# Reshaping a minibinder against a phosphohistidine phosphatase

The target is a phosphohistidine phosphatase from Alphaproteobacteria, a type of enzyme that removes phosphate from histidine side chains. Its binding site combines a pocket lined with arginines and histidines, several loops, and the side of a helix. The binder, a 71-residue helical protein, meets this site mainly through helices 1 and 3.

Target sequence: MKYLYIIRHAKAEASTSQINDHDRKLTNKGIERAKNLNSWLKNKTPHIEGLLTSSSLRTLQTTDIICNGMIPPIKKIVDKKLYAASEENLIDYISFLDDNLTTIGIVGHQPSLQELAFILVASYAEGYDKVLNSNFSTSNAILILLNIKRWDQIAPRVGILADYFDSKIK

Starting binder: MRLERIIDFFKRSFPGDRVAQEAIDYLAEAEKKGRIKDEEIRRFANELWDGLDAGMTEEEVEEIAKKYRPQ

A model of the two together, with the target as the first chain:
């Protein structure tokens, strides 16, 4: 069994025609909600061992907040290939991960995260059957249980959506 | 990633949202012109998604679209 947390970065500055998208930073509200996500993750099993992070400023800032005070420490894995990656690019990237990592997270961007979750999830734990029906908001996280032994076995429909953090609630 | 799936996610995530429909129309237009690369379509879709989530206006949709309009 492998475990995947899918995490959308926290709320960032508005996108405009004049701002370099890669360099948009978190708002104060985004920082607050990322701290709530950090608190939620601290109480969760399985614990994230490695956290894949897009190179954008908003994903880097989100990862730093999430990793704060985590025990054991989370290995940060930053890669520019995760910026603007498709769900196929994400699956391919995950397939090459070290099999000694049992639980990973990814901090990334919509819509690719929603598509990744949609492709992987075949079934839902009780109460989570509607999680993917609506917008996957900033600072939200889902946990997918992958029915695989090695990361190179990652494929469509091998996952169970087992947990959800909604940053808009509390 | 197929544009038709991206559009479906927009519709499901922002049901009945007029600004989201405008964003969808811009995404469809960009694909039809055939000059935008897959990576650029994903960046465009991500900027529109982030904006819709933040409550952007129709005027702001148009501002984002200018970044991805071929000359």
């Amino acid at each position: 069994m492998k475990y995947l947390y899918i995490i959308r970065h926290a709320k960032a500055e508005a996108s405009t025609s004049q701002i370099n998208d890669h360099d948009r930073k978190l708002t104060n509200k985004g920082i607050e909600r990322a701290k709530n996500l950090n608190s939620w993750l601290k109480n969760k099993t399985p614990h994230i061992e490695g956290l894949l992070t897009s190179s954008s400023l908003r994903t880097l800032q989100t990862t730093d907040i999430i990793c704060n005070g985590m025990i054991p420490p989370i290995k940060k894995i930053v890669d520019k290939k995760l910026y603007a990656a498709s769900e196929e690019n994400l699956i391919d990237y995950i397939s090459f991960l070290d099999d000694n990592l049992t639980t990973i997270g990814i901090v990334g961007h919509q819509p690719s995260l929603q598509e990744l979750a949609f492709i992987l999830v075949a079934s839902y734990a009780e109460g989570y059957d509607k999680v993917l029906n609506s917008n996957f908001s900033t600072s939200n996280a889902i946990l997918i249980l992958l029915n695989i032994k090695r990361w190179d076995q990652i494929a469509p429909r091998v996952g169970i959506l087992a947990d959800y953090f909604d940053s808009k609630i509390k | 990633m197929r544009l038709e799936r991206i559009i479906d996610f927009f519709k499901r995530s922002f049901p009945g949202d007029r600004v989201a429909q405008e964003a969808i129309d811009y995404l469809a237009e960009a694909e039809k012109k055939g000059r935008i690369k897959d990576e650029e379509i994903r960046r465009f879709a991500n900027e529109l998604w982030d904006g819709l989530d933040a409550g952007m206006t129709e005027e702001e949709v148009e501002e984002i679209a200018k970044k991805y309009r071929p000359q």

All structures and effects here come from a prediction model, and real binding may differ. Each candidate carries mutations in the binder and is compared with the reference, the best design up to that point.

## The Ala84 to Ser86 loop and its surroundings

For R42Y, the predicted binding verdict is favorable. On binder helix 3, Arg42 lies along the target's Ala84, Ala85 and Ser86 and hydrogen-bonds to the Ala84 backbone. Tyr42 keeps only the Ser86 contact, so the contacts do not explain the gain. This candidate becomes the reference.

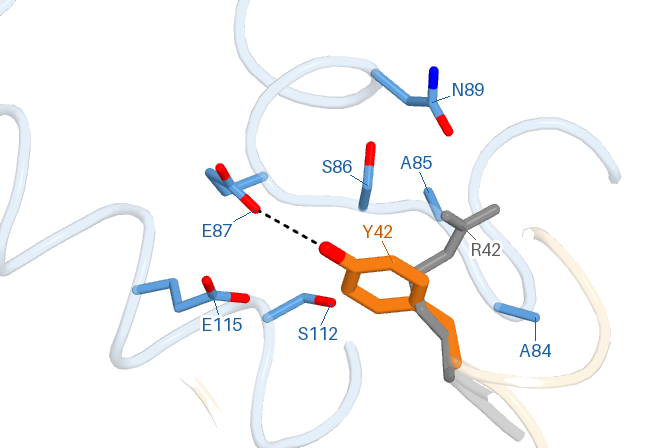
R42Y near target Ala84, Ala85 and Ser86, with the old side chain in gray, the new one in orange and target residues in blue. In every panel, a dashed line is a polar contact in that particular model; the text follows the consensus of the predictions, so the two can differ.

The sequence containing F9V+S13R+D53N is predicted to bind far more loosely. In the reference, binder Phe9 covers the target's Gln114, Glu115 and Phe118, while Ser13 touches target Asn135. Binder Asp53 hydrogen-bonds to that asparagine and forms a salt bridge with target Arg8. The candidate has no reliable placement. Lost nonpolar bulk, crowding and lost charge are all plausible causes, and they cannot be separated.

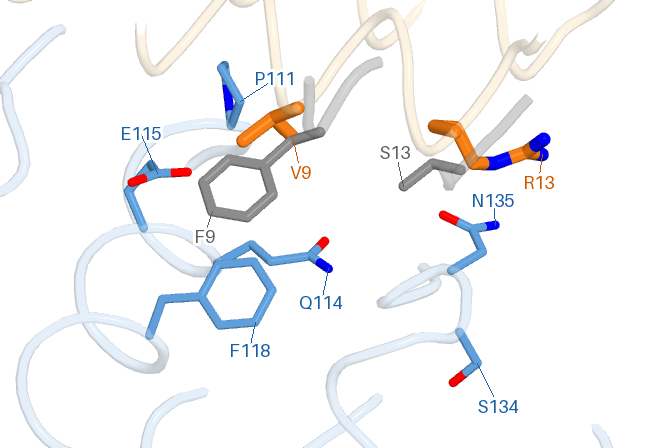
F9V and S13R with target Gln114, Glu115, Phe118 and Asn135.

Relative to the reference, N46L weakens the modelled interaction. Binder Asn46, on helix 3, hydrogen-bonds to the target's Arg58 and the backbone of Gln110. Leucine touches target Ala84 and His109 but can make neither bond, and binder Asp50 now sits near the like charge of target Asp21. This spot probably needs a polar side chain.

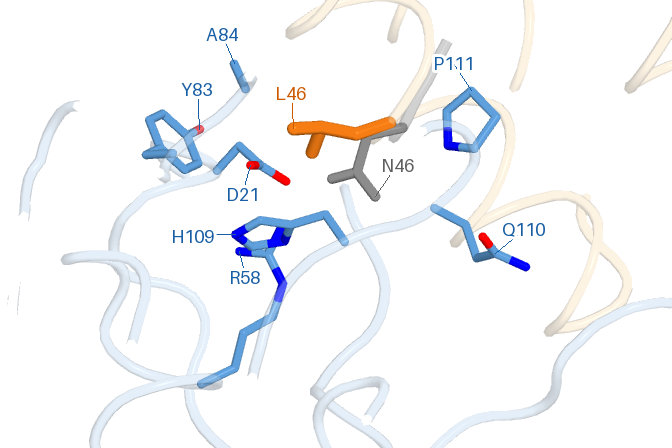
N46L among target Arg58, Ala84, His109 and Gln110.

With Y42I, the binder is expected to bind less avidly. Isoleucine reaches the target's Ala84 and Ala85 as well as Ser86, much as the original arginine does. Touching more of this loop is evidently not enough, and tyrosine's advantage may lie in its flat ring or its hydroxyl. Tyr42 stays.

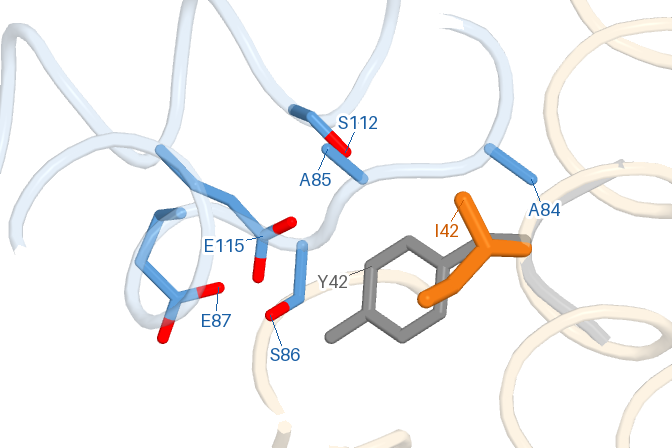
Y42I beside target Ala84, Ala85 and Ser86.

## Around Arg8, Pro111 and His109

The computed verdict on D53E is unfavorable. Glutamate at this helix 3 position preserves the salt bridge to target Arg8 but loses the hydrogen bond to target Asn135. Binder Asp50 gains contact with target Arg24, yet on helix 1, Phe9 slips off target Glu115 and Phe118, and Ser13 leaves Asn135. Aspartate's shorter reach seems to serve both partners without disturbing the neighboring helix.

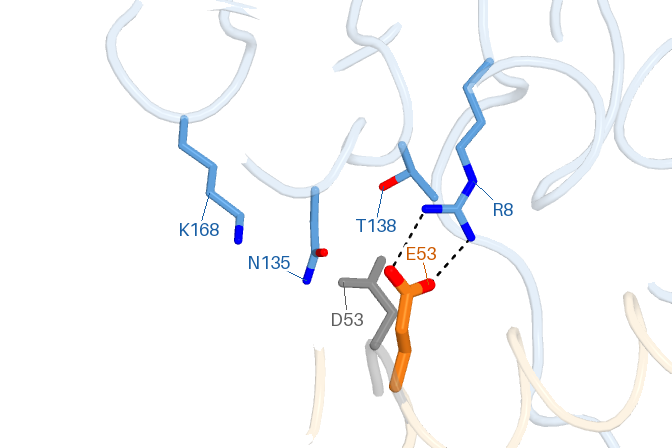
D53E with target Arg8 and Asn135.

The candidate carrying A45F is predicted to bind about as tightly as the reference. Alanine and phenylalanine both rest against target Pro111 from helix 3. With the larger ring, helix 1 trades contacts: binder Phe9 gains target Ser134 and Asn135 but leaves Glu115, and binder Arg5 loses its salt bridge to target Glu87. The bulk appears to rearrange the interface without improving it, and Ala45 remains.

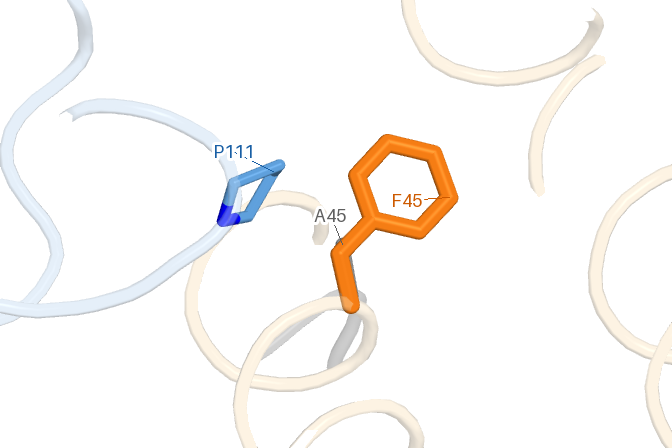
A45F next to target Pro111.

R2N+F9L+N46Q makes the modelled interaction neither stronger nor weaker. Binder Asn2 gives up the salt bridge from Arg2 to target Glu88, while Leu9 covers the same target residues as Phe9. Binder Gln46 exchanges the hydrogen bonds to target Arg58 and Gln110 for one to the Ala84 backbone. Gains and losses may cancel, although the result fits a preference for polar groups at position 46. The reference is unchanged.

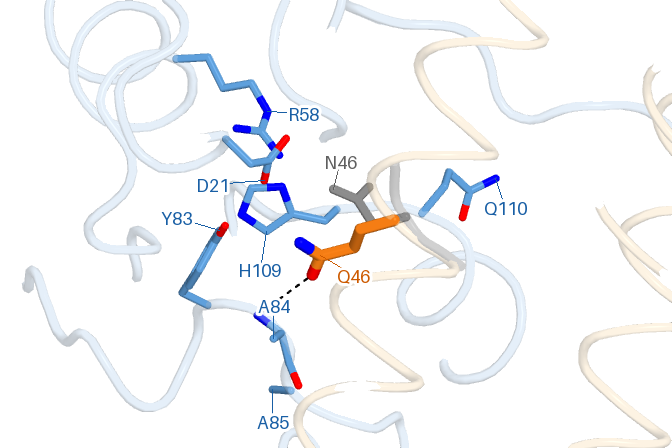
N46Q with target Arg58, Ala84, His109 and Gln110.

## Charged side chains on helices 1 and 3

With R5Q+D50L, the binder is expected to bind far less avidly. In the reference, Arg5 on helix 1 forms salt bridges with the target's Glu87 and Glu115, and Asp50 on helix 3 pairs with the target's Arg8, Arg24 and Arg58. Both charges disappear, and the model cannot settle on a bound arrangement. Either loss could be responsible.

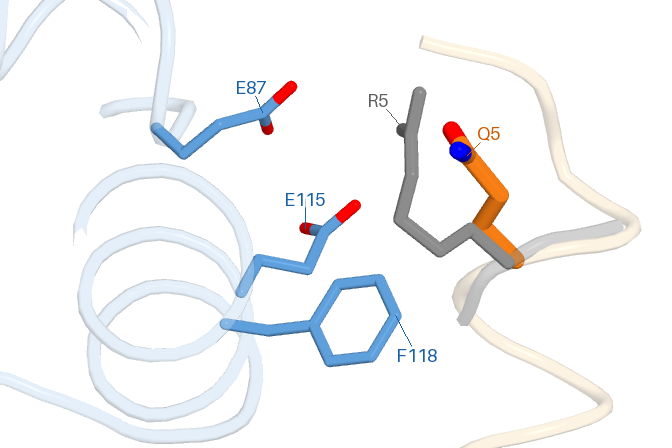
R5Q near target Glu87 and Glu115, with the variant laid onto the earlier design's pose.

For R5W, the predicted verdict is strongly unfavorable. Tryptophan offers a broad surface but no positive charge for target Glu87 and Glu115, and the binder's position again becomes uncertain. Replacing Arg5 alone is therefore enough to unsettle the modelled complex.

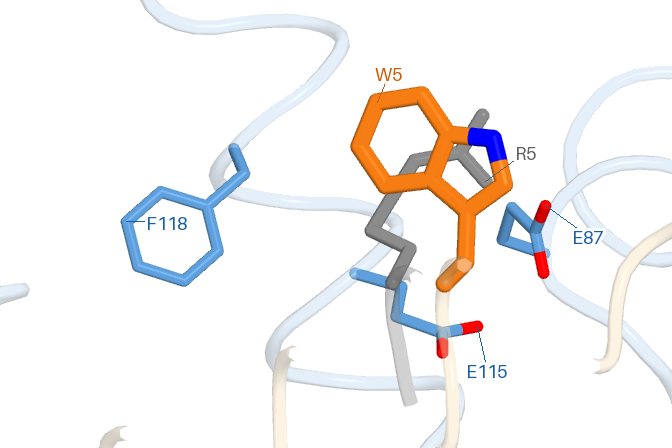
R5W with target Glu87, Glu115 and Phe118.

The sequence containing E47N is predicted to bind more loosely. Binder Glu47, on helix 3, lies against target Asp21, an apparent charge conflict. Asparagine removes the conflict and hydrogen-bonds to target Ser15, but gives up the Asp21 contact. These changes do not readily explain the decline, a reminder that neighboring like charges are not always worth removing.

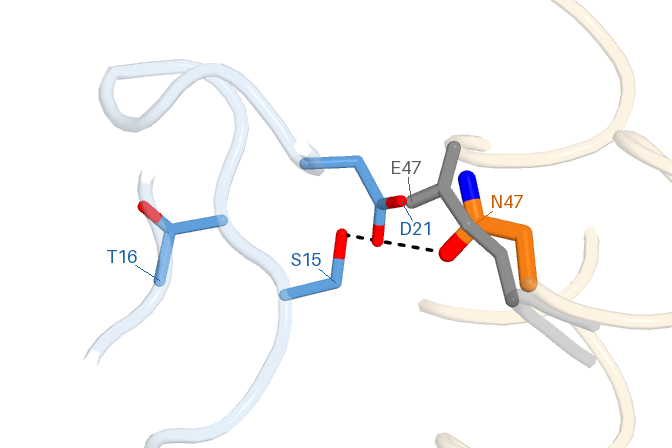
E47N near target Ser15, Thr16 and Asp21.

R5H makes the computed interaction much weaker. Histidine is shorter than arginine and mostly uncharged at neutral pH, making it a poor substitute between target Glu87 and Glu115. No dependable pose emerges. Every replacement tried suggests that binder position 5 needs a long, positively charged side chain, and Arg5 is retained.

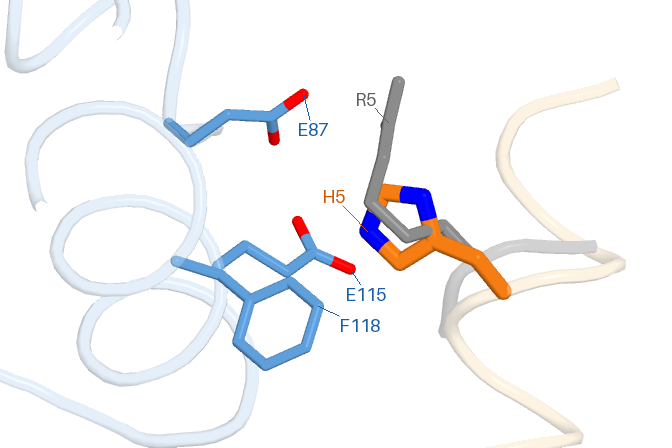
R5H with target Glu87, Glu115 and Phe118.

## The pocket, its rim and the Glu115 helix

With A54D, the binder is expected to bind more avidly. Ala54, on helix 3, only grazes the target's Lys11, whereas aspartate forms a salt bridge with it. The gain probably comes from giving this nearby charge a partner. The mutation joins R42Y in the reference.

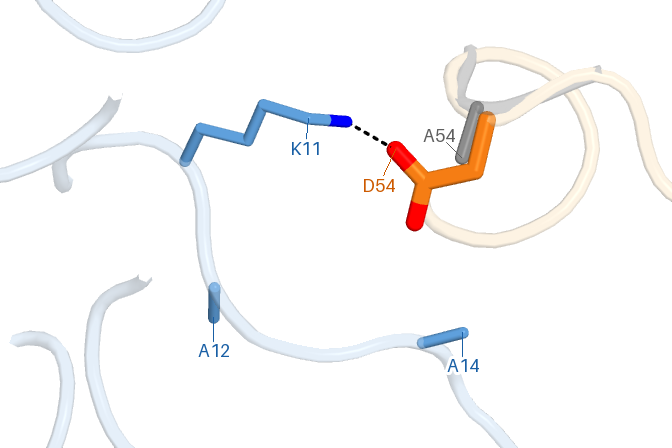
A54D beside target Lys11, Ala12 and Ala14.

The modelled verdict on F9I+W49Q is favorable. Binder Ile9 keeps target Gln114 and Glu115 and touches Pro111 in place of Phe118. Binder Gln49, on helix 3, stays against target Gln110 and Pro111 but lacks tryptophan's hydrogen bond to Asn135. Elsewhere, binder Arg12 and Ser13 gain hydrogen bonds to target Asn133 and Asn135, respectively, and Tyr42 reaches target Ser112. Smaller side chains may let the helices settle more closely, though neither mutation can be credited alone. Both are carried forward.

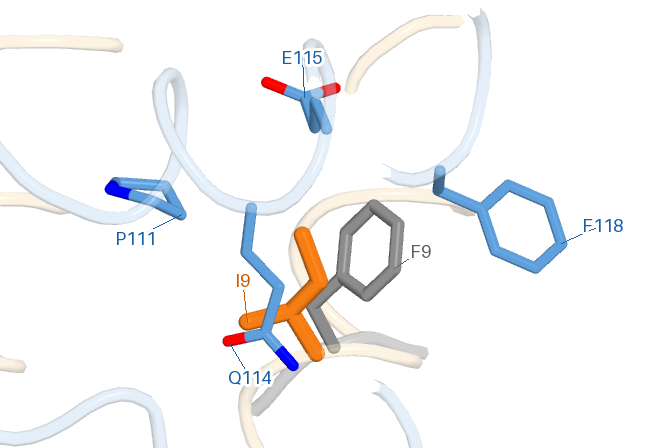
F9I with target Pro111, Gln114, Glu115 and Phe118.

The sequence containing D38K+I41M+D50E, all on helix 3, is predicted to bind more tightly. Binder Lys38 forms a salt bridge with target Glu88, where Asp38 has no lasting contact. Position 41 stays clear of the target with either residue. Binder Glu50 keeps the salt bridges to target Arg24 and Arg58 and exchanges the one to Arg8 for a hydrogen bond to His9. A few nearby contacts fade, including binder Asn46 with target His109. The new charge pair is a plausible contributor but is not tested alone. The whole set enters the reference.

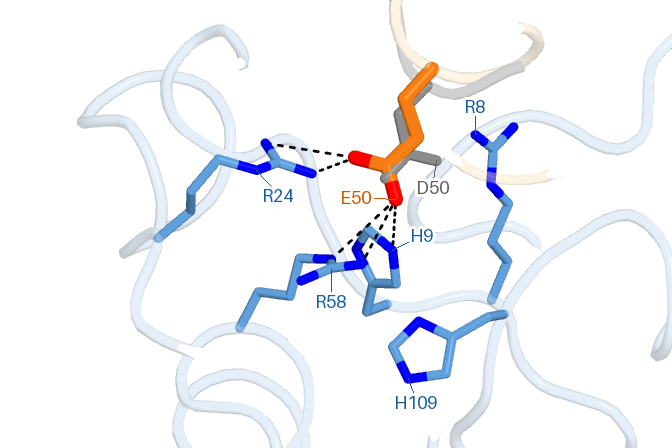
D50E among target Arg8, His9, Arg24 and Arg58.

Relative to this reference, I9L+R12E makes the predicted interaction much weaker. Binder Ile9 now spans the target's Pro111, Gln114, Glu115 and Phe118, while leucine retains only Gln114. Binder Arg12, also on helix 1, lies against target Phe118 and hydrogen-bonds to Asn133, whereas glutamate merely brushes Asn133. Binder Tyr42 also loses a hydrogen bond it has acquired with target Glu115. An earlier candidate tolerates Leu9, which casts suspicion on the charge reversal, but the surroundings differ and neither mutation is isolated.

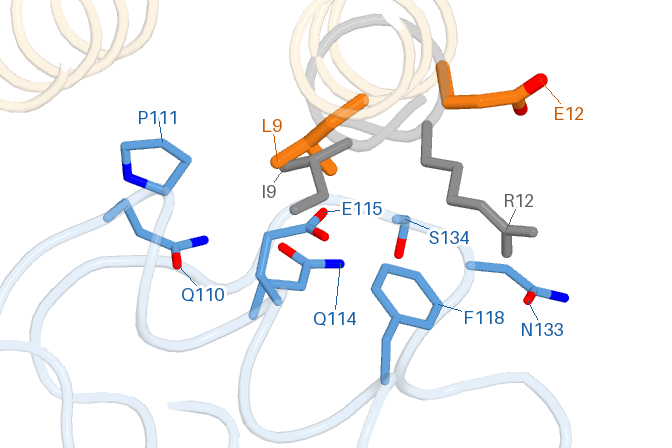
I9L and R12E with target Pro111, Gln114, Glu115, Phe118 and Asn133.

With N46E, the binder is expected to bind about as before. Binder Glu46 forms a salt bridge with target Arg58 and hydrogen-bonds to His9 and His109. However, it loses asparagine's bond to the target's Gln110 backbone and brings a negative charge near target Asp21. These effects may offset each other, and Asn46 stays.

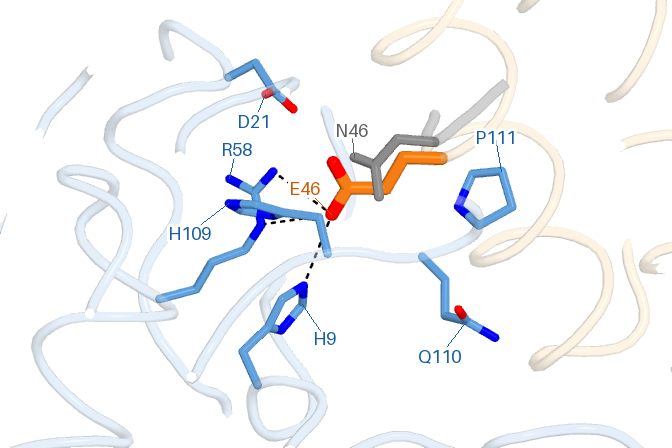
N46E among target His9, Asp21, Arg58, His109 and Gln110.

## What the target asks of a binder

The best design carries F9I+D38K+I41M+R42Y+W49Q+D50E+A54D and is predicted to bind far better than the starting binder, with a confidently modelled interface.

Final binder: MRLERIIDIFKRSFPGDRVAQEAIDYLAEAEKKGRIKKEEMYRFANELQEGLDDGMTEEEVEEIAKKYRPQ

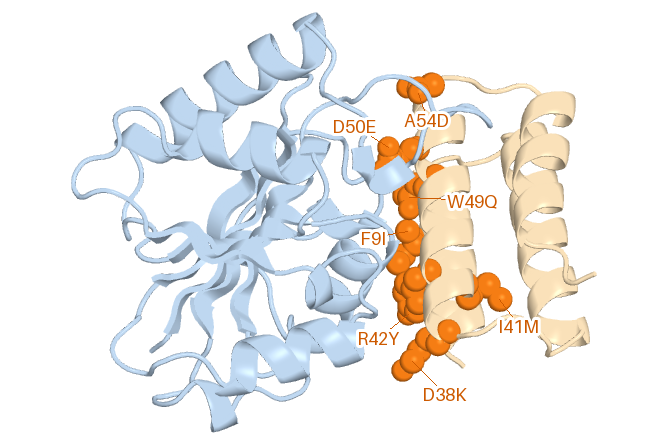
The final complex, with the target in pale blue, the binder in pale orange and side chains that differ from the start as orange spheres.

The predictions favor complementary charges on both helices. On binder helix 3, acidic residues at 50, 53 and 54 meet the target's Arg24, Arg58, Arg8 and Lys11, with aspartate preferred at 53, where it also bonds to Asn135. Binder Arg5 pairs with target Glu87 and Glu115, and Lys38, introduced alongside other mutations, answers target Glu88.

Around these charges, the favored binder has tyrosine at 42, a polar side chain at 46 and glutamate at 47. Ile9 together with Gln49 suits the surface around target Pro111, while Arg12 reaches target Phe118 and Asn133. Extra bulk at binder position 45 brings no predicted benefit.

Above all, the predictions argue against removing the charge at binder position 5 or combining Leu9 with Glu12. They also discourage leucine at 46, isoleucine at 42, asparagine at 47 and a longer acid at 53.